The target is an archaeal DUF3303 domain-containing protein.

Target sequence: MLFMDIWTWEPDKRDEVIKRATGLKSPEGMKVLGEWLDLTGNRIFLLYEVDDPRVILEASYIWTDIAKVDSVPVMDAKIAMELMPKV

Starting minibinder: GESKREKLDEAIDVLQSFIASAPPDDRRWGERHLRVARAHAEHPKLREQARDLVLFIIAQLALRVLGPGGSAGDPEVLRDFQRLLRVADSLD

The two are predicted to dock like this:
């Protein structure tokens, strides 16, 4: 299943976020498809695929002390409109 | 097959009951996502995604219950959440 995350941190947490992220690898079972830094702010947009969405809990929980995550289930818009126009 | 569908339907019903008694913000979030999960469960091509959505919703509710300001100290909330975790395991 495909997810889009928005990761946000306060400006005073930026250095700690970078330090922690540099030492971490993607969790097993998460396939990162894209990662974009917001050039105007303290945010990252992450597009990824997981077979078991419970991996998202483990990946997110270790960051809740210094960052906020919003994980959103997504689908290609053309596919969604063909399959579920009224959902 | 049908056993998977029955487990999914049970999971959705248990999750709906948990969301209905949640605080307003969690209830609104949960109801929005559960509506999508129900719609996917009824669609032949999206039923496997409905399972994934249910697991995602349970995982996100875990973050809210166990996180700062959560309700993990309330025995009734914790009991209901433990039921959700058992339902999640049944979807494997």
């Amino acid at each position: 299943m495909l997810f889009m995350d928005i990761w946000t941190w306060e400006p005073d947490k930026r250095d700690e976020v970078i330090k922690r992220a540099t030492g971490l690898k993607s969790p097993e079972g998460m396939k990162v498809l894209g990662e974009w830094l917001d050039l105007t702010g303290n945010r990252i947009f992450l597009l990824y695929e997981v077979d078991d969405p419970r991996v998202i809990l483990e990946a997110s929980y270790i960051w809740t002390d210094i960052a906020k995550v919003d994980s959103v289930p997504v689908m290609d818009a053309k596919i969604a409109m063909e399959l579920m126009p009224k959902v | 097959g049908e056993s998977k569908r029955e487990k999914l339907d049970e999971a959705i019903d248990v999750l709906q009951s948990f969301i209905a008694s949640a605080p307003p913000d969690d209830r609104r979030w949960g109801e929005r996502h559960l509506r999508v999960a129900r719609a996917h469960a009824e669609h032949p091509k999206l039923r496997e995604q409905a399972r994934d959505l249910v697991l995602f919703i349970i995982a996100q509710l875990a973050l809210r219950v166990l996180g700062p300001g959560g309700s993990a100290g309330d025995p009734e909330v914790l009991r209901d959440f433990q039921r959700l975790l058992r339902v999640a395991d049944s979807l494997d």

All structures and binding outcomes here are computed predictions, not measurements.

## Mutant 1: H40W

The binder's H40, in helix 2, only grazes target M75 and M84. How does H40W fare against its parent, the starting design?

It is predicted to fare worse and is set aside. The mutant cannot be placed reliably on the target, perhaps because tryptophan is too bulky here.

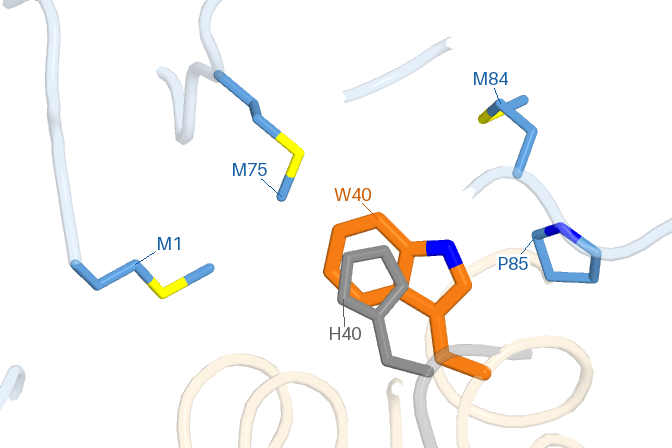
H40W near target M75 and M84, with the old side chain gray, the new one orange and target residues blue. Only one of the repeated predictions is pictured each time, with dashes for its possible hydrogen bonds; some don't hold up in repeat predictions, and the text doesn't count them.

## Mutant 2: Q60M

In binder helix 3, Q60 brushes target I56 and S71. What is the expected outcome of Q60M?

Binding probably improves, and this mutant becomes the parent. M60 rests against target I56, while binder Q49 gains target M1 and binder L63 gains target T64. A nonpolar side chain likely suits the isoleucine better than a polar amide does.

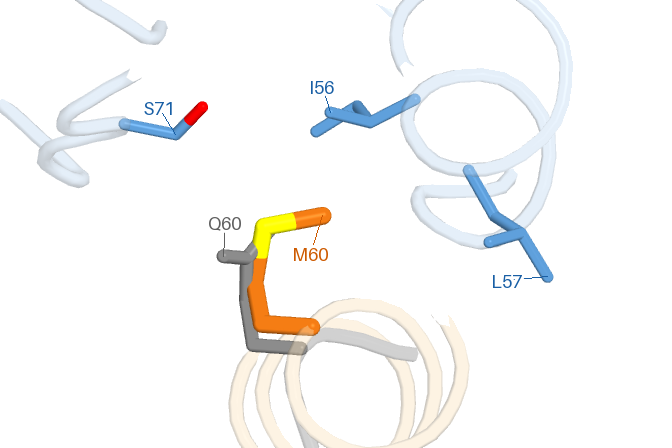
Q60M with target I56, L57 and S71.

## Mutant 3: M60G, L63Y, P68T

Binder M60 touches target I56, L63 covers target L57, S60, Y61 and T64, and loop residue P68 meets that same threonine. Might M60G, L63Y and P68T together bind more poorly?

Yes, poorer binding is expected, so the parent stays. The binder shifts, G60 only skims target L57, Y63 keeps just target L57 and Y61, and T68 has no lasting partner. New contacts, including a salt bridge from binder R32 to target D70, apparently cannot repay the lost packing.

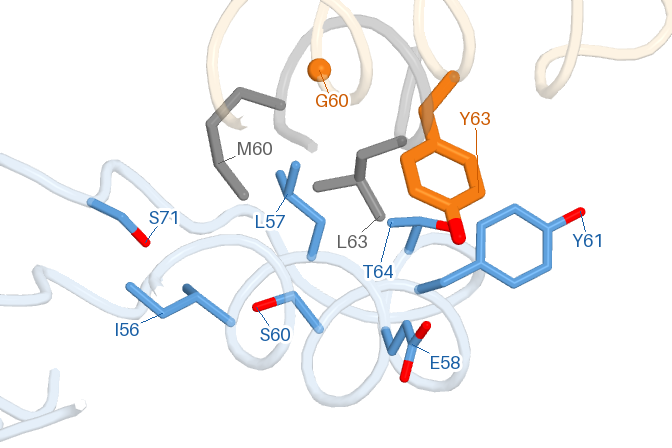
L63Y and M60G with target I56, L57, S60, Y61 and T64.

## Mutant 4: F56M, L66M

Along binder helix 3, F56 nestles among target F3, P53, I56, S71 and P73, and L66 leans on target Y61. Does a mutant with F56M and L66M at least match the parent?

No, it is predicted to fall far short. M56 retains only target F3 and P73, and M66 loses the tyrosine. Flexible methionine may fill the ring's space poorly, though either replacement could contribute.

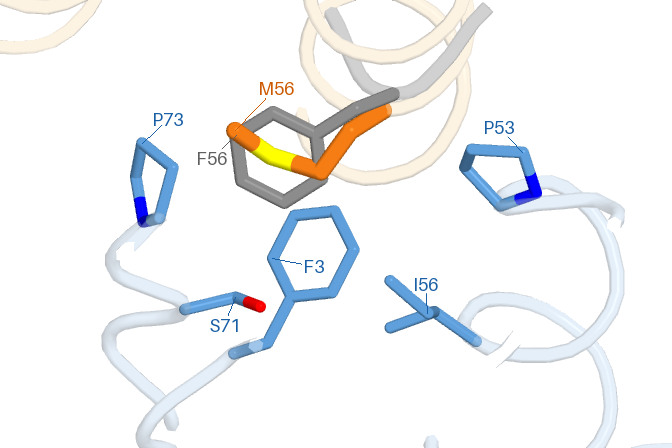
F56M with target F3, P53, I56, S71 and P73.

## Mutant 5: Q49W

Binder Q49, early in helix 3, lies against target M1. Would Q49W compromise the binder's hold?

Yes, the modelled hold weakens. W49 reaches target M1, M75 and L83, but binder H33 loses target P73, and binder H43 loses its hydrogen bond to the backbone of target L83. The large ring seems to gain contacts at its neighbours' expense.

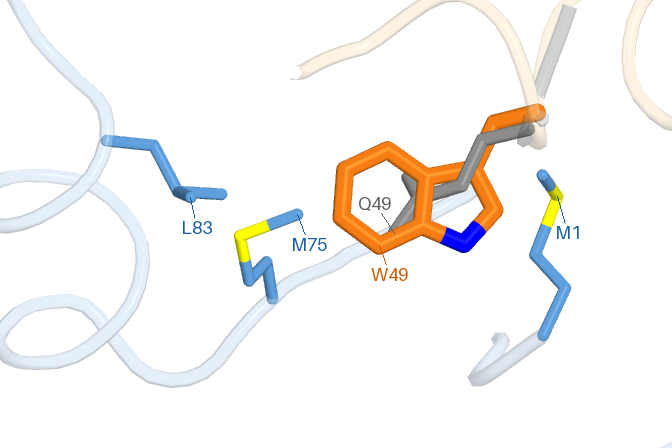
Q49W with target M1, M75 and L83.

## Mutant 6: Q49W, F56K, D92Q

Binder Q49 meets target M1, F56 occupies the patch around target F3, and terminal D92 forms a salt bridge with target R54. How would you describe the impact of Q49W, F56K and D92Q?

It is predicted to be strongly negative, with no trustworthy bound arrangement. Burying lysine's charge among nonpolar residues is a plausible cause, but Q49W is already unfavorable alone, and D92Q removes a charge pair.

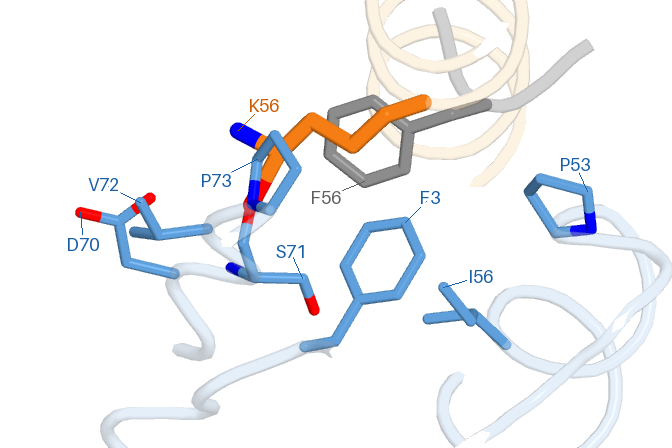
F56K with target F3, P53, I56 and P73.

## Mutant 7: L66M, D92R

Binder L66 contacts target Y61, while D92 pairs with target R54. How does the combination of L66M and D92R compare with the parent?

It fares far worse in the prediction, which leaves the binder's placement uncertain. Arginine may turn attraction to target R54 into repulsion, although the share owed to L66M is unknown.

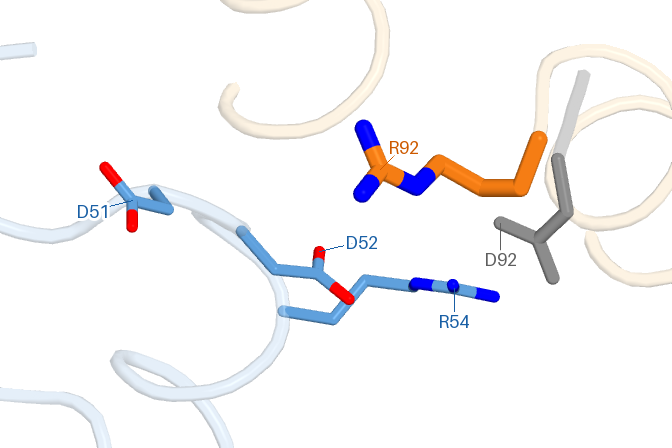
D92R with target D51, D52 and R54.

## Mutant 8: S17A

Binder S17, in helix 1, has no consistent contact with the target. What should we expect from S17A?

Predicted binding is about unchanged, and the parent is retained. Alanine makes no lasting contact either, which probably explains the indifference.

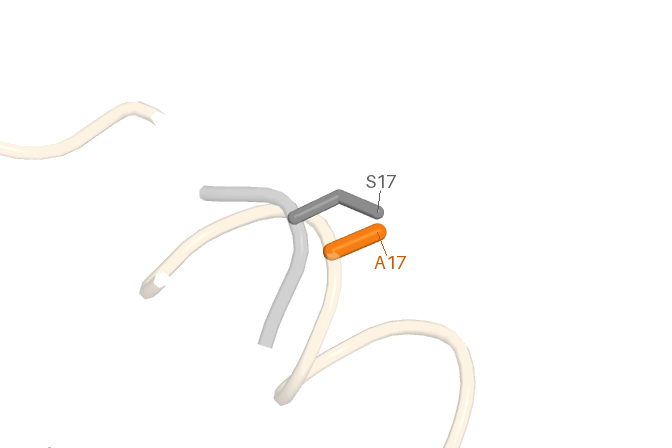
S17A, with no target residue near enough to draw.

## Mutant 9: D92W

Binder D92 offers its negative charge to target R54. Might D92W bind more poorly?

Yes, weaker binding is expected. W92 lies against target D52 and R54, but the salt bridge is gone, and binder L55 also loses that arginine. Extra surface seems a poor substitute for a complementary charge.

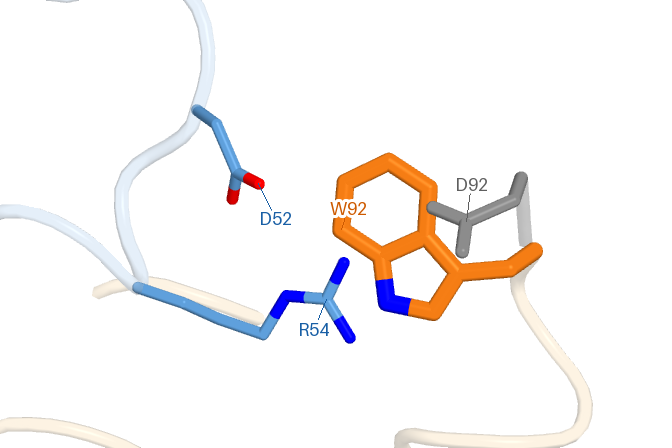
D92W with target D52 and R54.

## Mutant 10: F56L

The ring of binder F56 touches target F3, P53, I56, S71 and P73. If you need a binder at least as good as the parent, does F56L clear that bar?

No, it misses by a wide margin in the prediction, and no dependable complex emerges. Since leucine is also nonpolar, this lone replacement suggests that the site needs phenylalanine's size and flat aromatic shape.

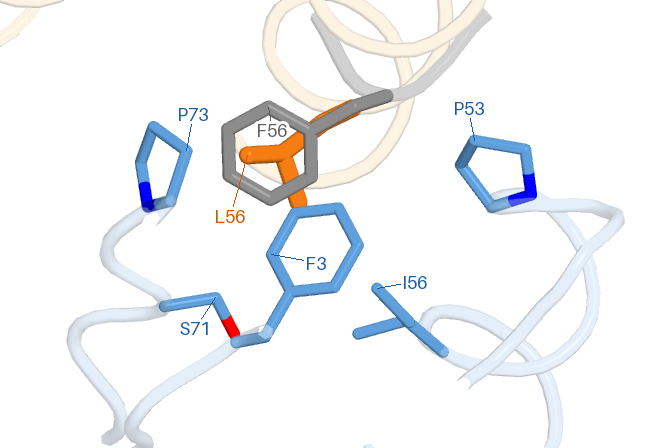
F56L with target F3, P53, I56, S71 and P73.

## Mutant 11: L53M, L63N, L66I

On binder helix 3, L53 meets target M1 and P73, L63 spans target L57, S60, Y61 and T64, and L66 touches the same tyrosine. Would L53M, L63N and L66I loosen the hold?

Yes, severely, according to the model, which finds no convincing fit. Polar asparagine may suit the target's helical face poorly, but its effect cannot be separated from the other replacements.

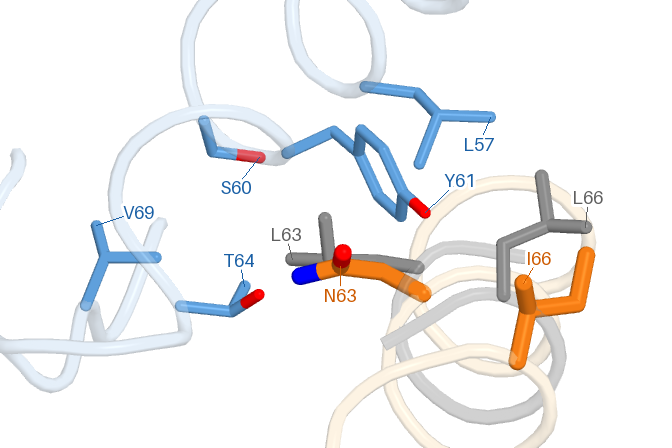
L63N and L66I with target L57, S60, Y61 and T64.

## Mutant 12: H40F, H43N, G67S

Binder H40 has no stable partner in this parent. In the binder's loops, H43 hydrogen-bonds to the backbone of target L83, and G67 grazes target T64. What impact would H40F, H43N and G67S have?

The predicted impact is positive, and all three pass into the new parent. F40 settles against target M75 and M84, N43 preserves the hydrogen bond, and S67 still only brushes the threonine. Binder K45 and Q49 lose target L83 and M1, respectively. Phenylalanine may fit the methionines where tryptophan is too large, though no mutant isolates it.

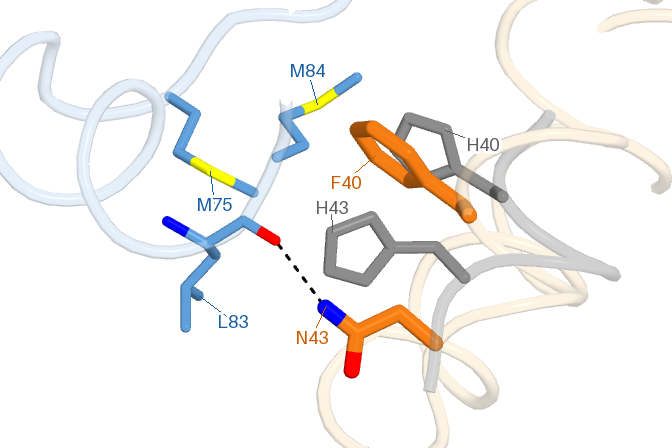
H40F and H43N with target M75, L83 and M84.

## Mutant 13: F40V, R51T, L63K

Binder F40 touches target M75 and M84, R51 in helix 3 sits near the likewise positive target R54, and L63 covers the helix around target Y61. How does a mutant with F40V, R51T and L63K fare?

It is modelled as far worse, without a reliable bound position. Any relief of repulsion is probably outweighed by shrinking F40, putting a charge at position 63, or both.

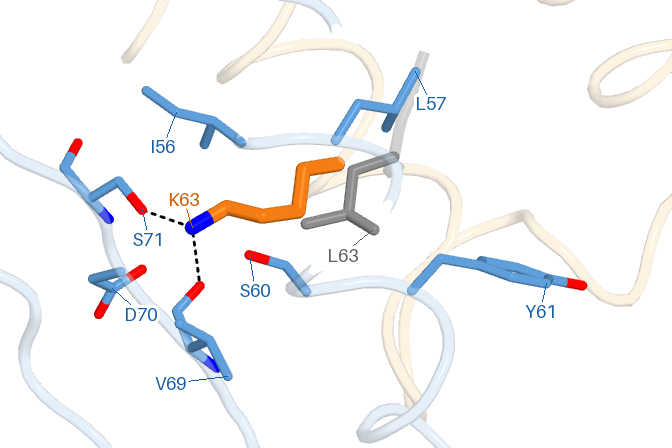
L63K with target I56, L57, S60 and Y61.

## Mutant 14: E2M, A39R, M60Q

Binder E2, near the chain's start, and A39, in helix 2, lack steady partners, whereas M60 contacts target I56. What outcome is expected from E2M, A39R and M60Q?

Predicted binding diminishes. Binder M2 and R39 find no partners, and Q60 again only skims target I56 and S71. Undoing the earlier gain from methionine is the likeliest explanation.

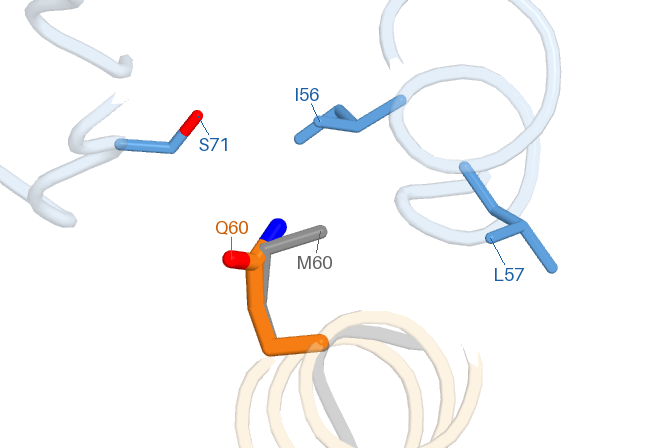
M60Q with target I56, L57 and S71.

## Mutant 15: R32K, L85F

Neither R32 in binder helix 2 nor L85 in helix 4 consistently touches the target. Might R32K with L85F bind more poorly?

No, it is predicted to bind far better, and it becomes the parent. K32 remains unengaged, while F85 reaches target L57. Binder M60 moves from target I56 to S71, and binder F56 loses target P53. The larger ring plausibly extends the nonpolar interface, but neither replacement is tested alone, and the contacts hardly explain so large a gain.

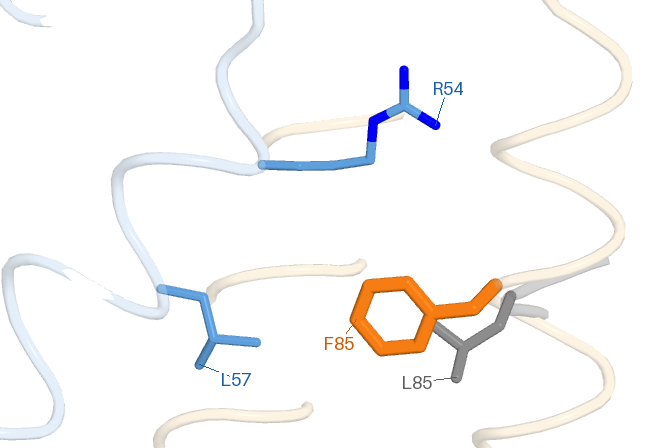
L85F with target R54 and L57.

## Mutant 16: L63V

Binder L63 still spans target L57, S60, Y61 and T64. Does L63V measure up to the parent?

No, its computed binding falls short. V63 keeps target L57 and S60 but loses Y61 and T64, while binder A59 picks up target L57. Valine appears too short to cover the patch.

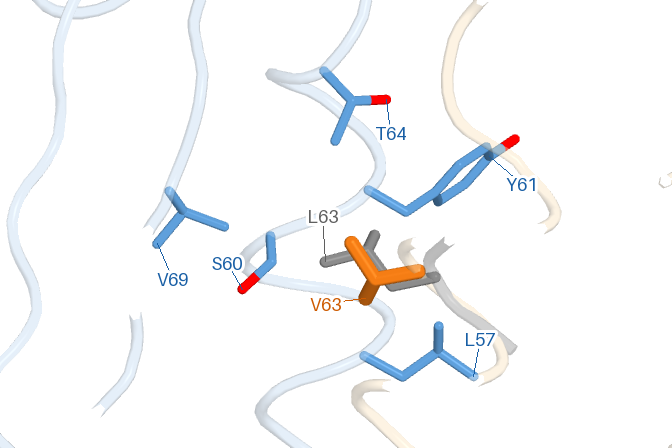
L63V with target L57, S60, Y61 and T64.

## What the predictions favor

The best design is mutant 15, predicted to bind far better than the start. It carries R32K, H40F, H43N, Q60M, G67S and L85F.

Final sequence: GESKREKLDEAIDVLQSFIASAPPDDRRWGEKHLRVARAFAENPKLREQARDLVLFIIAMLALRVLSPGGSAGDPEVLRDFQRLFRVADSLD

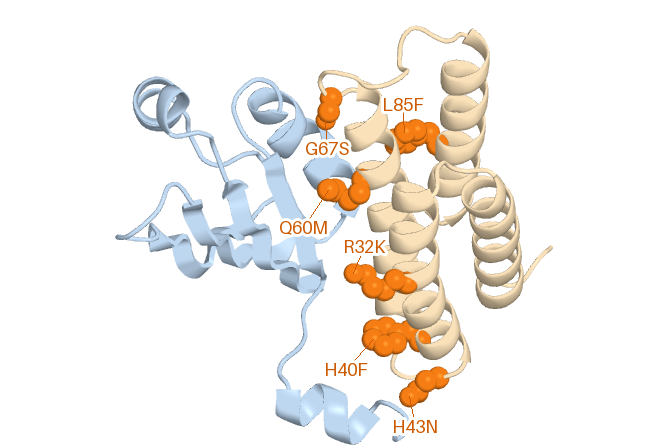
The final complex, with the target pale blue, the binder pale orange and side chains that differ from the start as orange spheres.

The predictions favor a closely fitted nonpolar face on binder helix 3: phenylalanine at 56 against target F3 and P73, methionine at 60 near target I56 and S71, and leucine at 63 across target L57 to T64, flanked by binder L53 and L66. Around this core they favor phenylalanines at binder positions 40 and 85, facing the target's methionines and L57, although both arrive alongside other replacements. The favored polar contacts are a hydrogen bond from binder position 43 to the backbone of target L83, and salt bridges from binder D89 and D92 to target R54.

They disfavor tryptophan at binder positions 40, 49 and 92, and smaller side chains at 56 and 63. Combined replacements also argue, less directly, against polar or charged residues in the core and a positive charge at 92.